The target was the Roadblock/LAMTOR2 domain-containing protein of Deinococcus radiodurans.

Target sequence: MRHFPASLWSCESCGGFLLCLKRRPVLSASVAASVPFALQRSFPMTMLSKPERLKSILQNLRISLPELRGAMVATTDGLPIAQAFSDNTDANRVAAMAATALGLGKRINDTLGTGSLNEMSVSGVDGQVFIYSVGAKGVLAVVAPAGTNLGLLHMEARDAAQAVASVL

Starting minibinder sequence: DRNIKVDAEAERLPGDRFRAVMLFRFPSGETIEQDYVLTRDSDGNWYDPFLPLNRREQSLFKHIGDQLEKDPTVRLTGYDLNQ

Co-folded model of the target and the binder:
């Protein structure tokens, strides 16, 4: 028996949930008809651009693992496609480095006969970076602080990588 | 103290689906807004065809879905996601 609030408007900096419903037109019983920018969920995911769909997947990964510094998707040529970092991480540099690392990992596996690359990691004293091959031309990089539950991270990152692959 | 809090608004859609807009508030104060259109899988669990849902989100969506069986709209405030 609940109604969305009638008072909605466009607000990029507004944190009030009901007051910010105007970002998406939504046809609900009590709210959408009175809202200048109603809830935007009249847009199915298939109408979003690939970078926007990828951003949503990365944001969901951050929700699943709140301690993550962030994640990004890049091409194997080192071009960033989408990112979701909790800070001002330089996406261009990370994409270039992640693609280079993945390429080196593939060469190591080829040289040593260990098969197709699944993933590689770079471990530091304060955290880890996990780099996944995604589809034929994609790279997923995930940056986690020290003490992250790695079993959970790998499960969630694998699910995210599969979702990213289906978009690319 | 490390829990994400969720404010959500949801409405029932035709075809045994629902739509939800969610505001996730991290302990840092950062917020993320996400939109979902959920449908049922063969086991009756809610899923989004385009976003992989984790276990915490599954519990939240079951909670919302159960309430939507009685009321075409639902609003949650301050739901504790990390359970």

All structures, and every judgement of whether a change strengthened, weakened or maintained binding, were computed rather than measured.

## Variant 1

V21→M, in the binder's second strand, left predicted binding about the same. Valine had made no steady target contact, whereas the longer methionine reached target F37. The binder also shifted, losing contacts with target R41 and M45, which may have offset the gain. The starting sequence remained the working design.

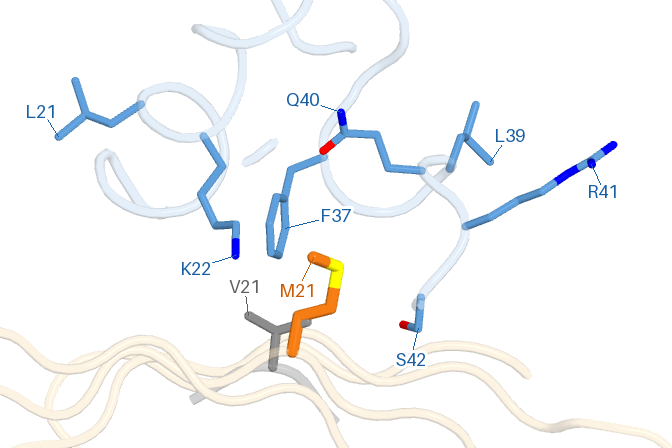
V21→M near target F37, L39 and R41, with the old side chain gray, the new one orange and target residues blue. Throughout, dashed lines are the polar contacts of just the one model drawn; the text goes by what most predictions agree on, which may be fewer bonds.

## Variant 2

With R56→Q, in the first helix, the binder was predicted to bind about as tightly as before. Arginine's hydrogen bond to the backbone of target S64 disappeared, as did the bond from binder Y36 to target N60. Neither seemed indispensable here. The change was not kept.

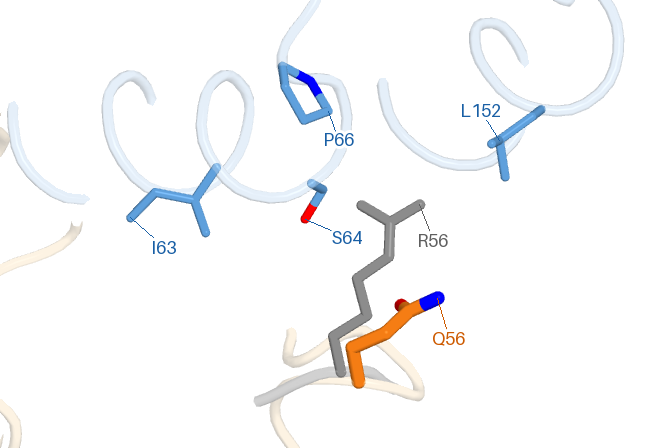
R56→Q beside target I63, S64 and P66.

## Variant 3

F24→V/E33→T, in the second and third strands, was predicted to bind more tightly and became the working design. Valine retained phenylalanine's contact with target I63, while threonine, like glutamate, only grazed target Q59. Binder Q34 gained a hydrogen bond to target Q59 and contact with I63. A smaller residue at 24 may have let the sheet settle closer, but neither change was tested alone.

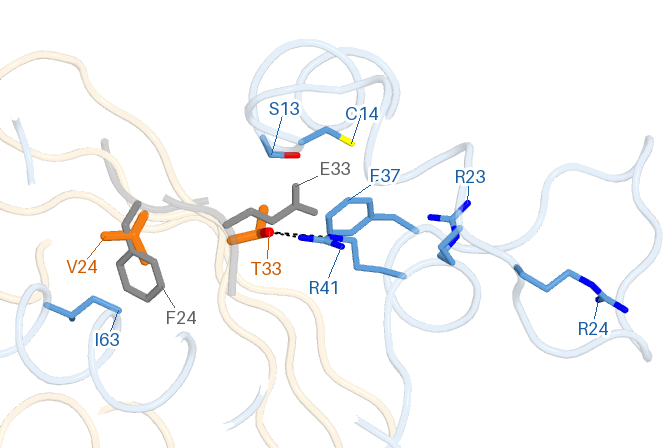
F24→V/E33→T with target residues including F37, R41 and I63.

## Variant 4

L23→R, in the second strand, produced a binder predicted to bind much more weakly, and was discarded. Leucine had no steady target contact, and arginine merely brushed target F17 and L18. Binder E9 and Q34 lost hydrogen bonds to the target backbone. A long, charged side chain may have been hard to accommodate near these hydrophobic residues.

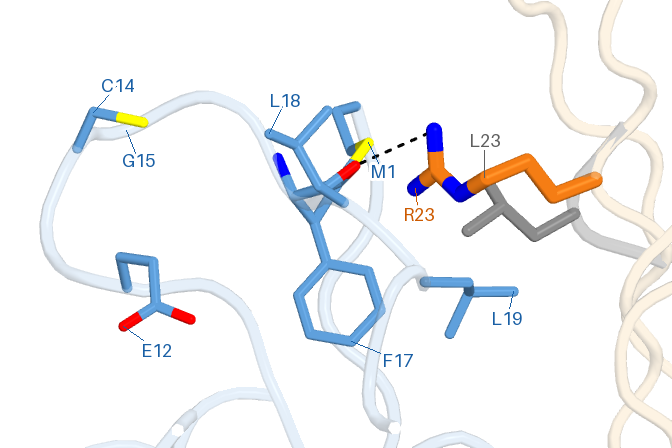
L23→R near target F17, L18 and L19.

## Variant 5

The V24→W variant was predicted to bind more weakly, so valine stayed. Both residues lay against target I63, but the binder moved, losing contacts with target A38 and E67 while forming polar ones with N60 and D159. The bulky indole probably fitted less well beside I63.

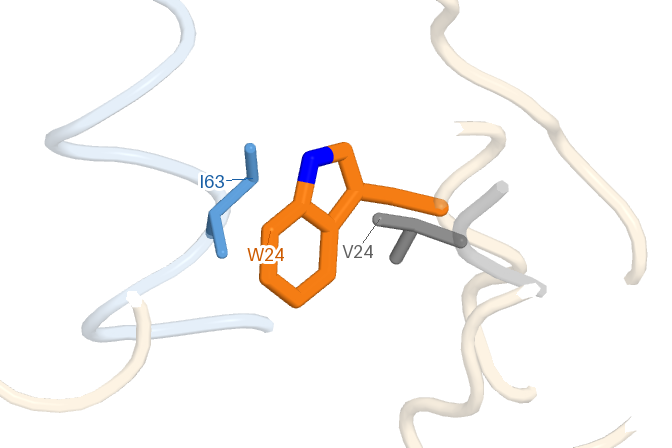
V24→W beside target I63.

## Variant 6

Much weaker binding was predicted for Y36→N/R75→L, and neither change was retained. Tyrosine, in the third strand, had hydrogen-bonded to target N60, which the shorter asparagine did not reach. Position 75, in the fifth strand, had no steady contact in either form. Losing the tyrosine was the likelier cause, although the pair left this unresolved.

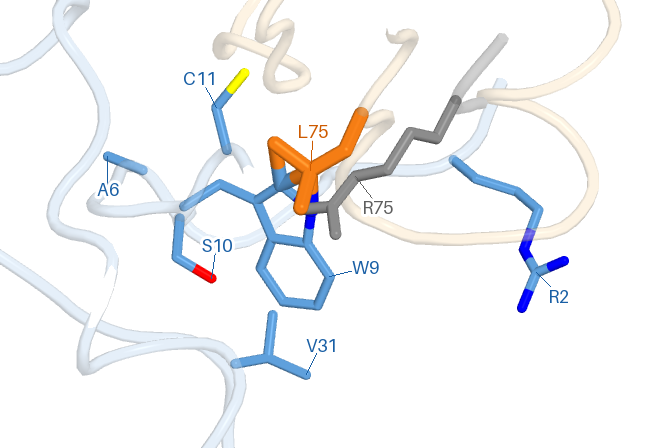
R75→L near target R2, W9 and V31.

## Variant 7

L23→N made little difference to predicted binding and was not adopted. Asparagine skimmed target F37, where leucine had lacked a steady partner, and binder E9 lost its hold on target A38. The position thus tolerated a small polar residue, suggesting that arginine's length or charge had been the difficulty in variant 4.

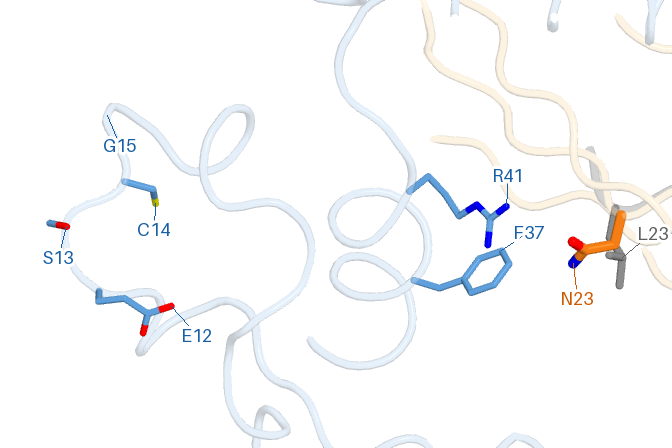
L23→N near target C14, F37 and R41.

## Variant 8

After L51→F, in the loop preceding the first helix, the binder was predicted to bind far more weakly. Leucine had rested on target S56 and I57, and phenylalanine touched M45 and N60 as well. However, contacts elsewhere with target Q59, P66 and E67 were lost. The rigid ring may have gained its extra contacts by displacing the binder. Leucine was retained.

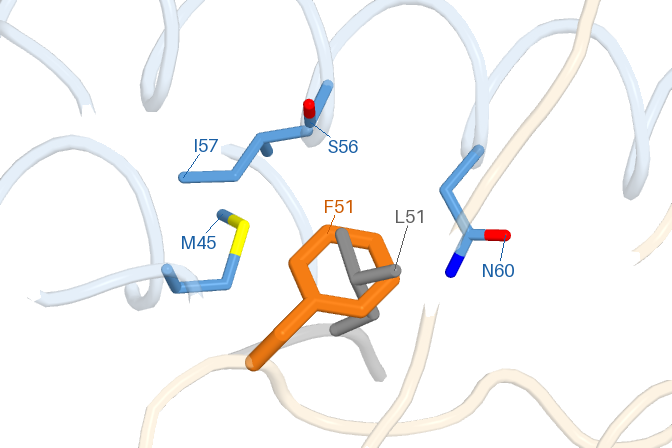
L51→F among target M45, S56, I57 and N60.

## Variant 9

R19→E/L81→I was also predicted to bind much more weakly and was dropped. In the second strand, arginine had lightly touched target A38, L39 and S42, whereas glutamate formed a salt bridge with target R23. Loop position 81 stayed marginal to target I63. Contacts with target A38 and E67 vanished, but the contacts did not reveal which change was responsible.

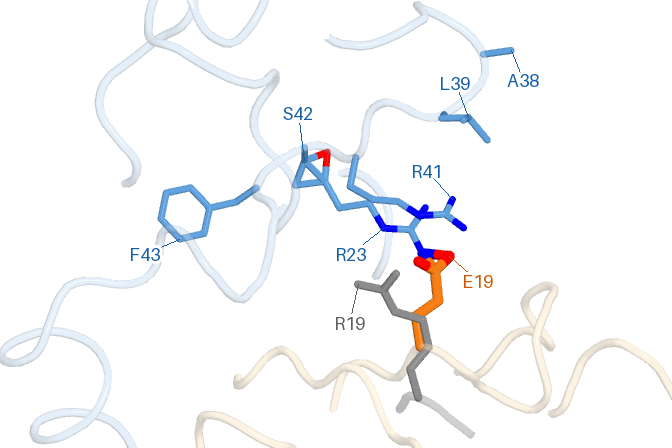
R19→E near target R23, A38, L39 and S42.

## Variant 10

L53→N, in the loop before the first helix, gave a binder predicted to bind more tightly, which became the working design. Leucine had made no steady contact. Asparagine hydrogen-bonded to target E156 and D159, and through its backbone to N60. Its amide plausibly suited this acidic patch better than a hydrocarbon. Binder L51 and P52 also gained packing against target N60, although Y36 lost its bond there.

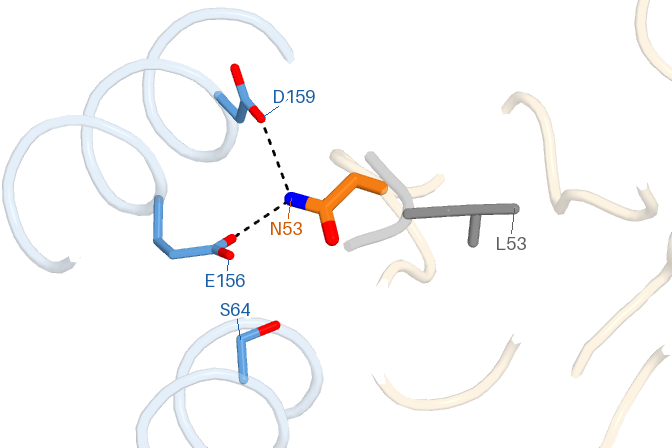
L53→N with target S64, E156 and D159.

## Variant 11

Tighter binding was predicted for E57→L, in the first helix, and the change was carried forward. Glutamate had only grazed target N60 and I63, whereas leucine packed against I63. A nonpolar side chain probably covered this hydrophobic residue better than a carboxylate could. Binder Y36 and the P52 backbone also regained hydrogen bonds to target N60.

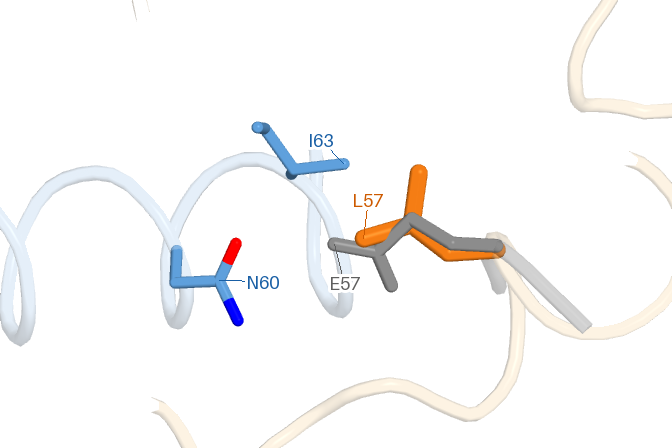
E57→L beside target N60 and I63, with the old binder superimposed on the new pose.

## Variant 12

F26→N, in the second strand, was predicted to bind far more weakly and was set aside. Phenylalanine had lain against target R62, while asparagine made only glancing contact with R62, P66 and S86. The small amide presumably could not replace the broad surface that an aromatic ring offers arginine, despite new contacts from binder P27 and I32.

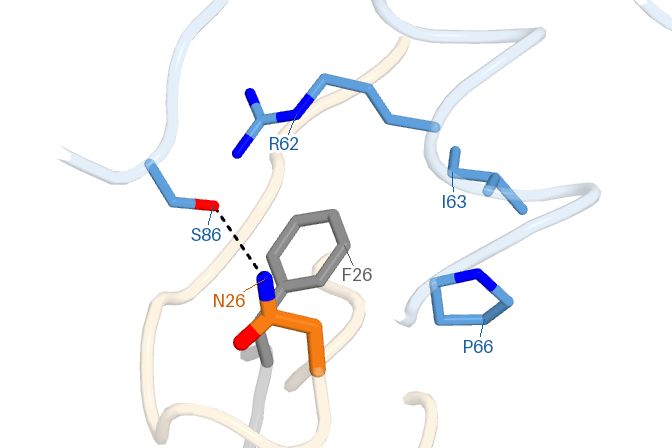
F26→N near target R62, I63, P66 and S86.

## Variant 13

Predicted binding was essentially unchanged by T73→F, in the fifth strand. Neither side chain engaged the target steadily, so the added ring apparently found no partner. The working design kept threonine.

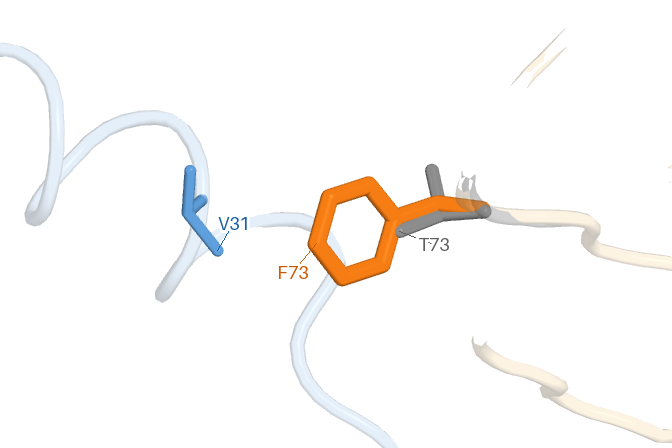
T73→F near target V31, with the old binder superimposed on the new pose.

## Variant 14

The F26→Y/L57→Y variant was predicted to bind much more weakly and was not kept. Y26 exchanged packing on target R62 for a hydrogen bond to its backbone and contact with P66. Y57 touched target I63 as leucine had, but binder I32 lost contact with I63, and Q34 its bond to target S56. The tyrosines may have crowded this region, though neither could be blamed individually.

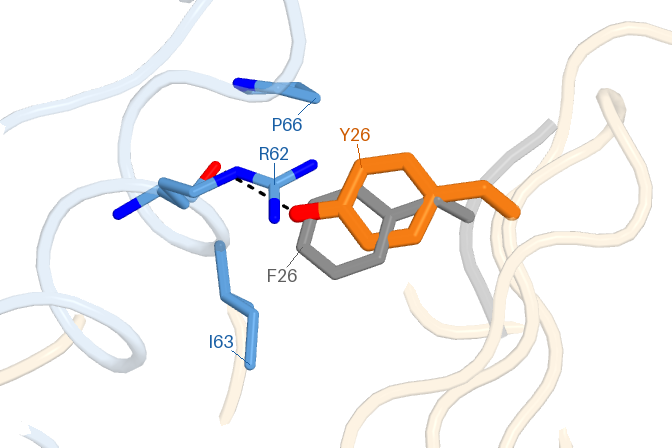
F26→Y beside target R62, I63 and P66.

## Variant 15

With R75→H, the binder was predicted to bind about equally well, and arginine stayed. Neither residue made steady target contact. This tolerance fitted, without proving, the idea that Y36→N caused the loss in variant 6.

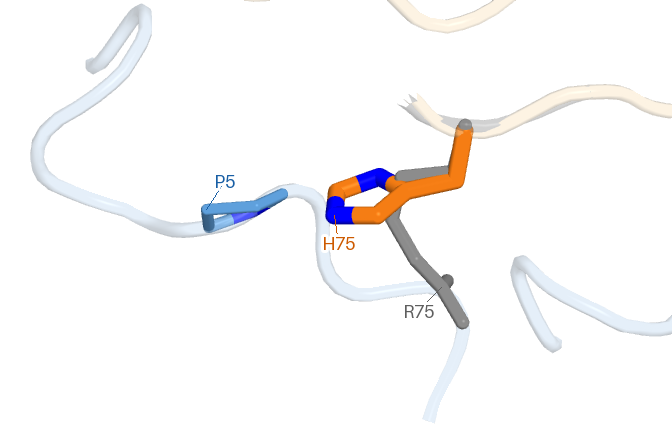
R75→H near target P5, with the old binder superimposed on the new pose.

## Variant 16

K70→E, in the first helix, had no appreciable effect on predicted binding and was not adopted. Both side chains lay clear of the target, which probably explained why reversing the charge mattered so little.

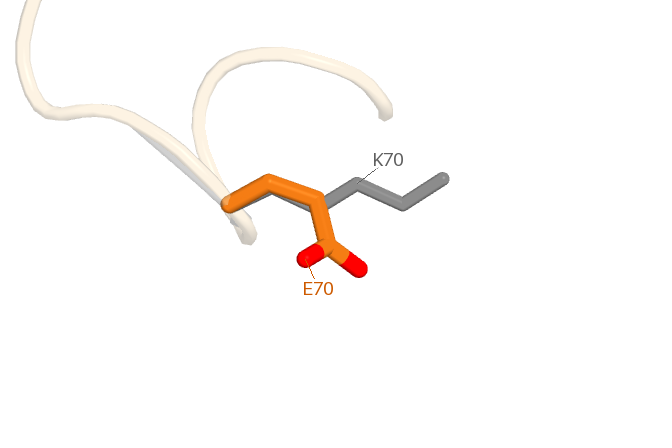
K70→E with no target residue close enough to draw, and the old binder superimposed on the new pose.

## What the predictions favored

The best design was variant 11, carrying F24→V/E33→T/L53→N/E57→L. It was predicted to bind far more tightly than the starting design, with a confidently modelled interface.

Final sequence: DRNIKVDAEAERLPGDRFRAVMLVRFPSGETITQDYVLTRDSDGNWYDPFLPNNRRLQSLFKHIGDQLEKDPTVRLTGYDLNQ

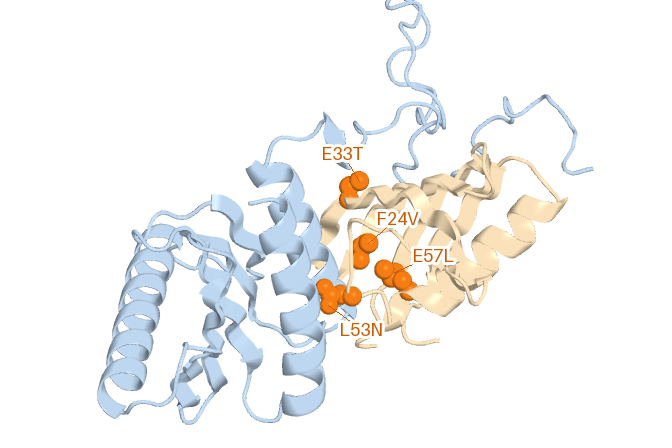
The final complex, with the target pale blue, the binder pale orange and side chains that differ from the start shown as orange spheres.

The interface centred on the target helix spanning S56 to S64. The predictions favored compact hydrophobic cover for target I63, supplied by binder V24 and L57 alongside I4 and I32. Beside target R62 they favored phenylalanine at 26, with binder E30 providing a salt bridge. Leucine at 51 suited target S56 and I57, flanked by binder F50 on target M45 and T46, and P52 on D159 and A163.

Polar groups completed the interface. Binder Y36, N54 and the P52 backbone hydrogen-bonded to target N60, and Q34 to the backbone of target S56. Asparagine was preferred to leucine at 53, although its bonds to target E156 and D159 were not steady features of the final model.

The predictions argued against larger rings at 24 and 51, arginine at 23 and asparagine at 26, and less conclusively against shortening Y36, pairing tyrosines at 26 and 57, or combining R19→E with L81→I. Single changes at 70, 73 and 75 offered nothing, and new contacts often failed to help when the binder shifted and lost existing ones.